Mutating an antibody against a Burkholderiales peptidase domain

The surface this antibody covered was a patchwork of strands and loops, with hydrophobic side chains on one side and arginines and acidic residues on the other. It belonged to a Peptidase S24/S26A/S26B/S26C domain-containing protein from Burkholderiales.

Target sequence: MVFKHMEAVPMLNKYEGLNLPIVQACQNAANSVPVIDLKFAAKQFSNYQQADTFDHVVLPAHLHASEGYFVARVEGDSMNKRIPPGAWCLFHFNPQGTRNGKIVVVQHRRISDPELGGQYTIKRYKSEKHFGENGVVNSVIVLKPESTNDKHEAIVLSAEDADEMLVVAEFLTVI

Starting antibody Fv: VH: EVQLVESGGGLIQPGGSLRLSCAASGLKFKKRYIHWVRQAPGKGLEWVSVLSNKGETNYADSVKGRFTISRNNSKNTLYLQMNSLRAEDTAIYYCAREKAFSPASWGQGTLVTVSS VL: DIQMTQSPSSVSASVGDRVTITCRASQGIIINVAWYQQKPGKAPQLLIYAATNLESGVPPRFSGSGSGTDFTLTITSLQPEDFASYYCQQSFSPLRYTFGGGTKVEIK

All structures and outcomes here came from computation, and none from experiment. H: and L: mark the antibody's heavy and light chains, each numbered sequentially, and unprefixed residues belong to the target. Each mutant was built from, and compared with, the best design so far, called the working design.

1. The first mutation was H:tyrosine 33 to phenylalanine, in CDR-H1, where the tyrosine lay against Arg109. The predicted binding verdict was steady, and the working design stayed as it was. Phenylalanine kept that contact, suggesting that the hydroxyl mattered little, although the H:Arg97 salt bridge to Asp163 disappeared.

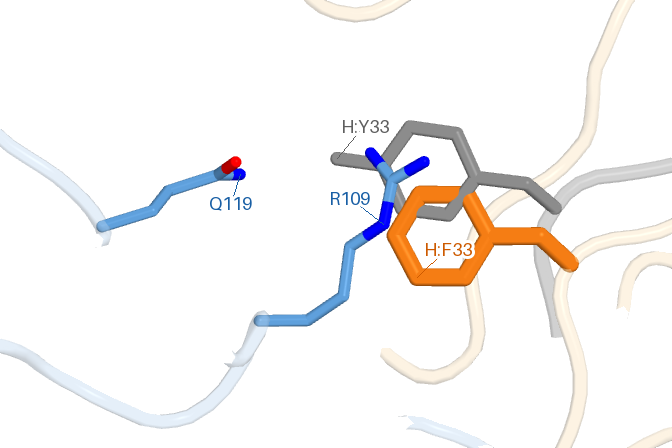
H:tyrosine 33 to phenylalanine near Arg109 and Gln119, with the old side chain gray, the new one orange and target residues blue. Each close-up shows one of several predicted models, with close polar atoms joined by dashes; the description keeps to bonds found in a majority of the models.

2. The framework residue L:Tyr49 rested on Leu166. When L:tyrosine 49 to phenylalanine was modeled, the complex was essentially unaffected, and the mutation was dropped. The new ring only grazed Leu166, while CDR-L3 picked up contact with Phe45, so small losses and gains may have canceled.

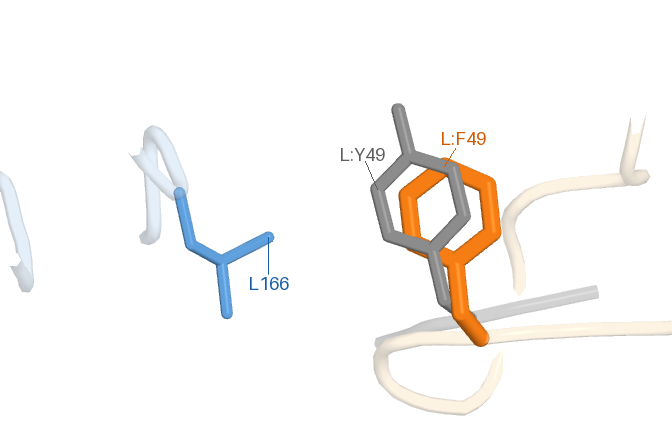
L:tyrosine 49 to phenylalanine beside Leu166.

3. L:asparagine 32 to histidine replaced a CDR-L1 residue that hydrogen-bonded to Gln107. In silico it looked like an upgrade, and it became the working design. Histidine bonded to Tyr120 instead and also leaned against it. Its ring probably helped by offering a flat packing surface along with a polar group.

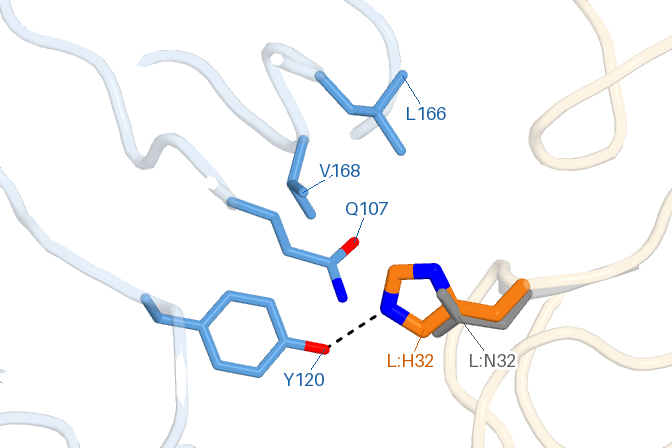
L:asparagine 32 to histidine among Gln107, Tyr120, Leu166 and Val168.

4. Next came L:alanine 50 to leucine with L:alanine 51 to valine, in CDR-L2. L:Ala50 touched Leu166 and hydrogen-bonded to Asn94 through its backbone, while L:Ala51 brushed Asn94. The modeled interface was plausibly far less stable, and the pair was discarded. No reliable binding arrangement emerged. A loop lying this close may have lacked room for larger side chains, though neither mutation was tried alone.

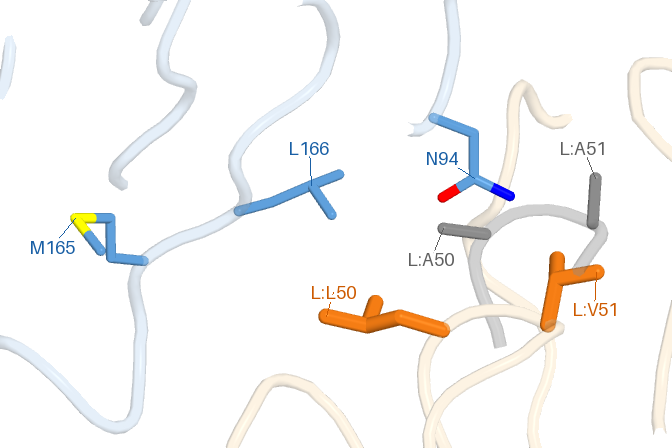
L:alanine 50 to leucine and L:alanine 51 to valine near Asn94, Met165 and Leu166.

5. H:arginine 97 to leucine was paired with L:isoleucine 31 to leucine. The arginine, in CDR-H3, formed a salt bridge with Asp163, and the isoleucine sat against Phe93 and Val168. Swapped into the working design, they severely impaired predicted binding and were left out. The antibody shifted, H:Leu97 found no lasting partner, and L:Leu31 met Asn94 instead. Hydrogen bonds to Tyr120 and Asn94 were lost, and H:Lys31 came near the similarly charged Arg110. The missing charge, the altered side-chain shape or both could have been responsible.

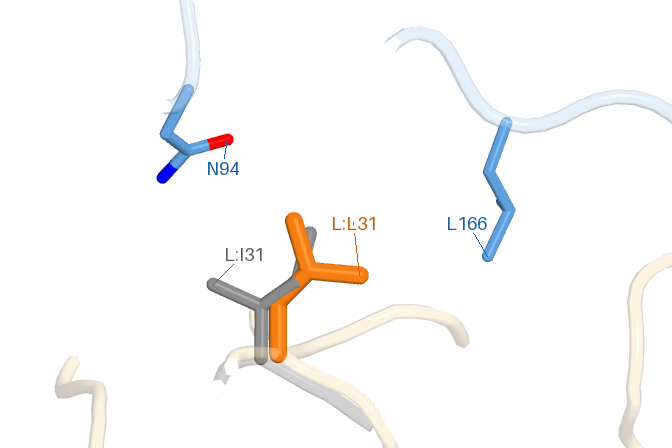
L:isoleucine 31 to leucine near Asn94 and Leu166, with the old binder laid onto the new pose.

6. L:isoleucine 30 to methionine changed a CDR-L1 residue that touched Ala41 and Phe93. The consequence for modeled complex formation was a gain, and the mutation was carried forward. Methionine reached Ile36, Leu38, Phe93 and Tyr120. Its longer, flexible chain likely fitted this hydrophobic patch better than branched isoleucine did.

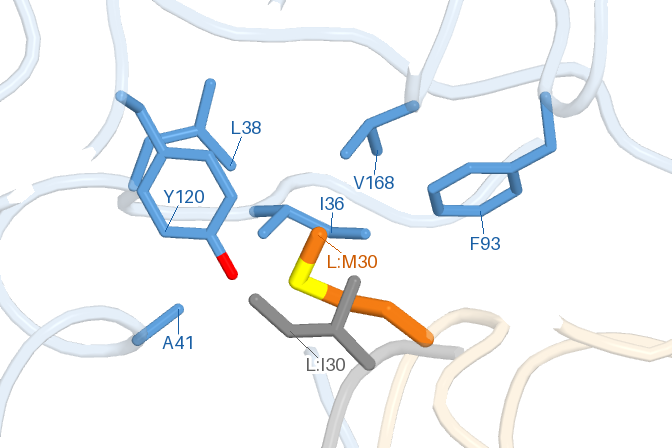
L:isoleucine 30 to methionine among Ile36, Leu38, Ala41, Phe93 and Tyr120.

7. This mutant combined H:proline 103 to leucine, in CDR-H3, with L:serine 93 to aspartate, in CDR-L3. The proline had no consistent target contact, and the serine just skimmed Gln44. Predicted binding improved, and both joined the working design. Neither new residue held on to the target, although neighboring L:Pro94 now met Gln119. The contacts offered no clear explanation, and the credit could not be divided.

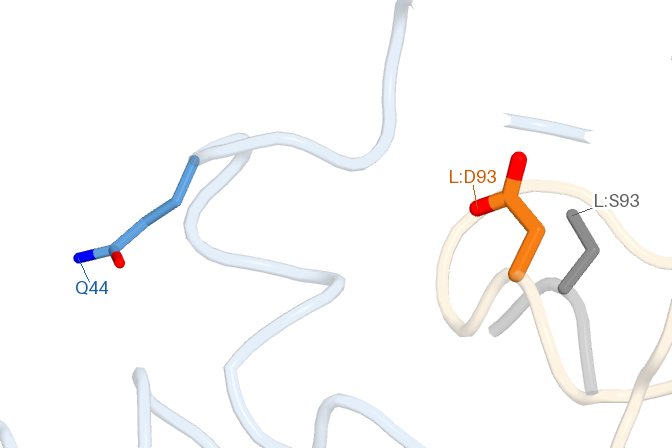
L:serine 93 to aspartate near Gln44.

8. H:arginine 32 to tyrosine came with H:tyrosine 33 to leucine. The arginine formed a salt bridge with Glu164 but sat near the positive Arg110, while the tyrosine rested on Arg109. When modeled, the complex was about as stable as before, so neither was kept. H:Tyr32 hydrogen-bonded to Glu160 and lay against Glu164, and H:Leu33 still touched Arg109. Losing an attraction and a repulsion together may have evened out.

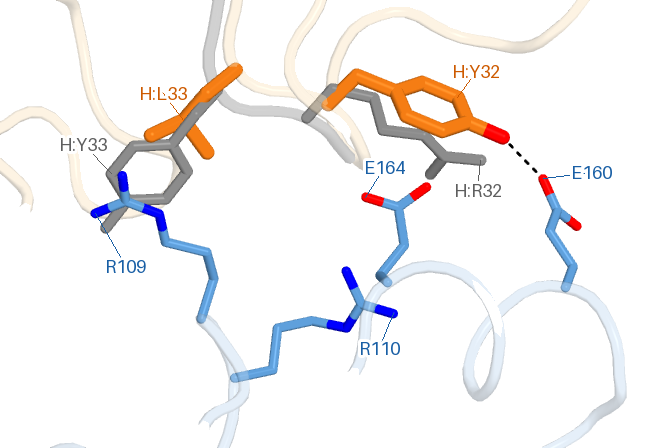
H:arginine 32 to tyrosine and H:tyrosine 33 to leucine near Arg109, Arg110, Glu160 and Glu164.

9. In CDR-L3, L:phenylalanine 92 to tyrosine and L:leucine 95 to isoleucine replaced residues that lay against Phe40 and grazed Arg109, respectively. Computationally this looked like a wash, and the working design stood. Neither replacement stayed in contact with the target, suggesting that the original contacts contributed little.

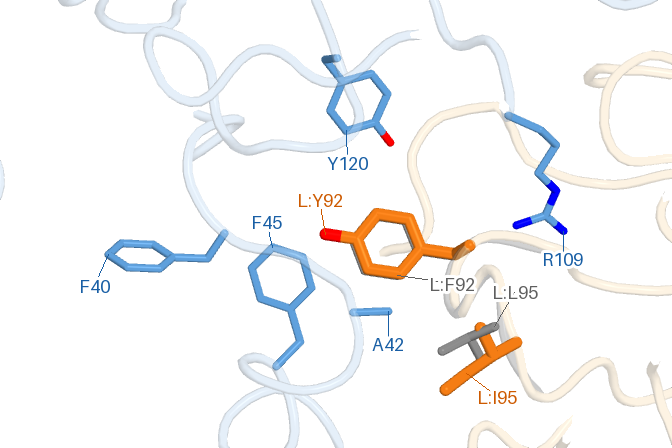
L:phenylalanine 92 to tyrosine and L:leucine 95 to isoleucine near Phe40, Phe45 and Arg109.

10. H:phenylalanine 101 to asparagine removed a CDR-H3 ring nestled against Gln107, His108, Arg109 and Leu166. The predicted interface was plausibly less stable, and the mutant was set aside. Asparagine hydrogen-bonded to Gln107 and Arg109 but left His108 and Leu166, and L:Pro94 lost its hold on Arg109 and Gln119. The new bonds apparently could not replace the ring's broad packing.

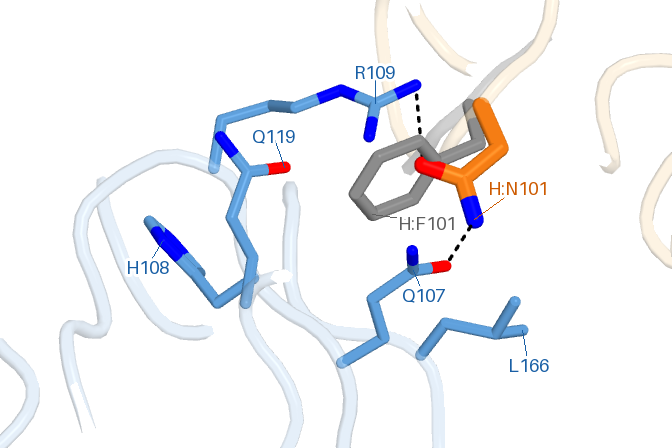
H:phenylalanine 101 to asparagine among Gln107, His108, Arg109 and Leu166.

11. H:phenylalanine 101 to histidine put a different ring in the same site. In the working design it impaired predicted binding, so phenylalanine stayed. Histidine still touched Gln107, Arg109 and Leu166, and it hydrogen-bonded to Gln107 and the Glu164 backbone. However, the His108 contact vanished, as did a salt bridge between H:Arg97 and Glu164. The site seemed to prefer a larger, less polar ring.

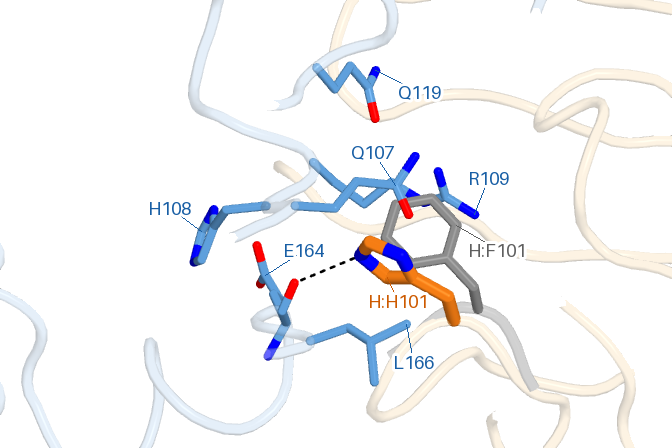
H:phenylalanine 101 to histidine among Gln107, His108, Arg109, Glu164 and Leu166.

12. H:tyrosine 33 to tryptophan was combined with H:phenylalanine 101 to asparagine, changing two rings that touched Arg109. The computed result was a large loss, and neither was adopted. Tryptophan kept the Arg109 contact, and asparagine again bonded to Gln107 and Arg109. The drop exceeded that for asparagine alone, so tryptophan's bulk may have added a cost, though the contacts did not show how.

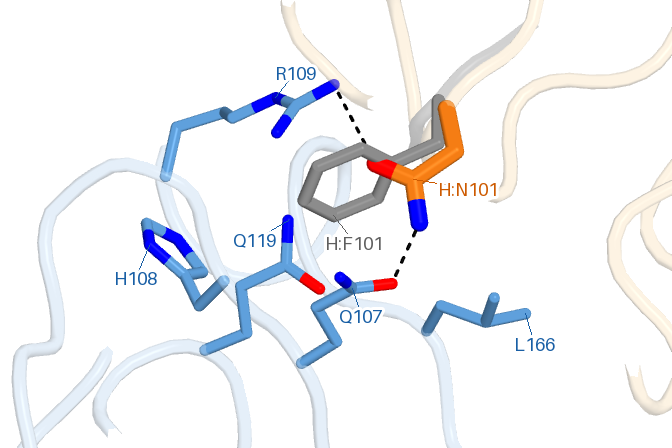
H:phenylalanine 101 to asparagine, from the double mutant, near Gln107, His108, Arg109 and Leu166.

13. H:phenylalanine 101 to aspartate placed a negative charge where the ring had met Arg109 and Leu166. Predicted binding worsened sharply, and the mutation was rejected. The antibody had no dependable placement on the target. Despite the nearby arginine, a small charged group probably suited this packing site poorly.

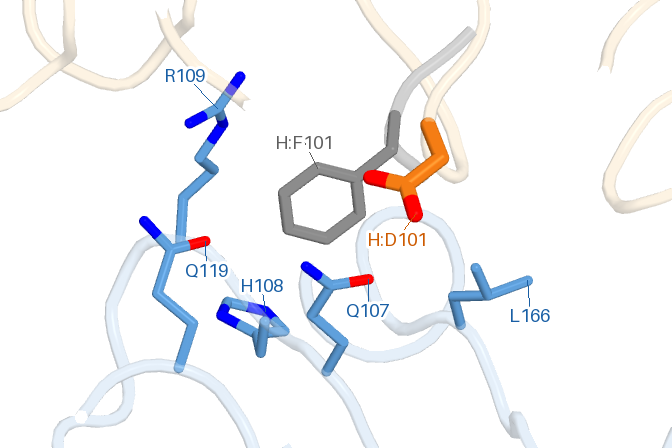
H:phenylalanine 101 to aspartate near Gln107, Arg109 and Leu166, with the variant laid onto the earlier design's pose.

14. H:phenylalanine 101 to valine and L:tyrosine 49 to aspartate replaced two rings that rested on Leu166. When they were modeled, the complex was strongly destabilized, and both were dropped. Valine touched only Leu166, aspartate made no lasting contact, and the L:Asn53 bond to Asn94 was lost. Reduced packing was a likely cause, but each mutation's share was unknown.

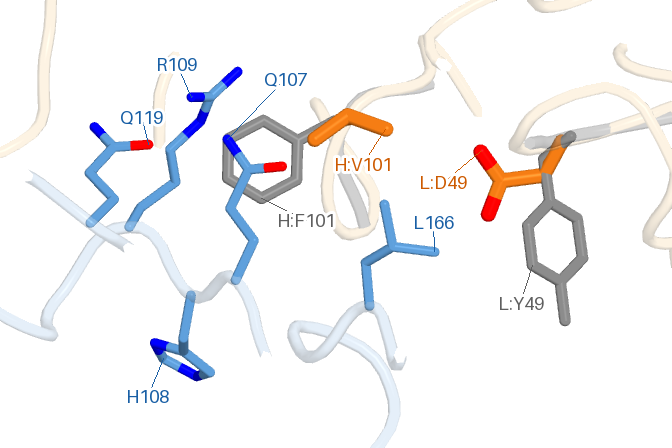
H:phenylalanine 101 to valine and L:tyrosine 49 to aspartate near Gln107, Arg109 and Leu166.

15. L:isoleucine 31 to valine came with L:histidine 32 to asparagine. The isoleucine touched Phe93 and Val168, and the histidine lay against and bonded to Tyr120. In silico the pair looked like a downgrade and was not kept. Valine retained those contacts and added Asn94, while asparagine bonded to Gln107 and Tyr120 without the ring's packing. L:Met30 also lost Ile36. This fitted the earlier preference for histidine, though valine may have contributed.

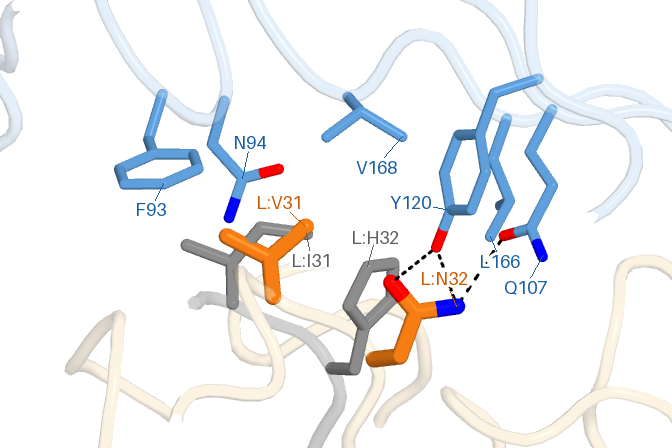
L:isoleucine 31 to valine and L:histidine 32 to asparagine near Phe93, Gln107, Tyr120 and Val168.

The best design overall was mutant 7, carrying L:His32, L:Met30, H:Leu103 and L:Asp93. Its predicted binding was far better than the starting antibody's, and its interface was modeled with confidence.

Final sequence: VH: EVQLVESGGGLIQPGGSLRLSCAASGLKFKKRYIHWVRQAPGKGLEWVSVLSNKGETNYADSVKGRFTISRNNSKNTLYLQMNSLRAEDTAIYYCAREKAFSLASWGQGTLVTVSS VL: DIQMTQSPSSVSASVGDRVTITCRASQGIMIHVAWYQQKPGKAPQLLIYAATNLESGVPPRFSGSGSGTDFTLTITSLQPEDFASYYCQQSFDPLRYTFGGGTKVEIK

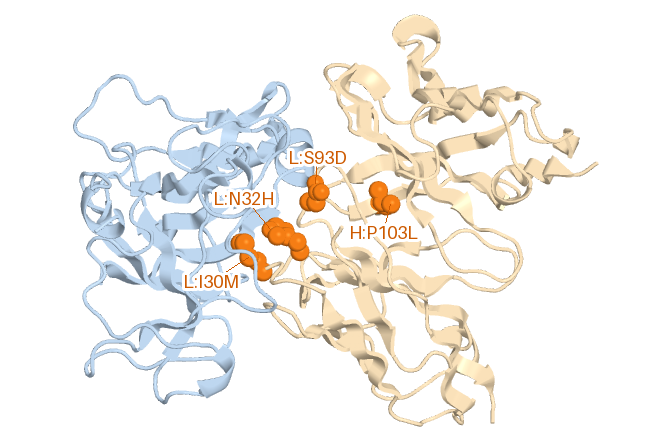
The final complex, with the target pale blue, the binder pale orange and side chains that differ from the start as orange spheres.

For this target, the predictions favored broad packing over extra hydrogen bonds. They favored phenylalanine at H:101 against Gln107, His108, Arg109 and Leu166, flexible methionine at L:30 on the hydrophobic patch around Phe93, and histidine at L:32 against Tyr120. H:Leu103 and L:Asp93 were favored as a pair, for unclear reasons.

Evidence from paired mutations also supported keeping isoleucine at L:31, small residues at L:50 and L:51 near Asn94, an aromatic ring at L:49, and arginine at H:97 facing Asp163 and Glu164. H:32, H:33, L:92 and L:95 tolerated some substitution. The changes to avoid were added bulk in CDR-L2 and, most clearly, smaller, polar or charged replacements for H:Phe101.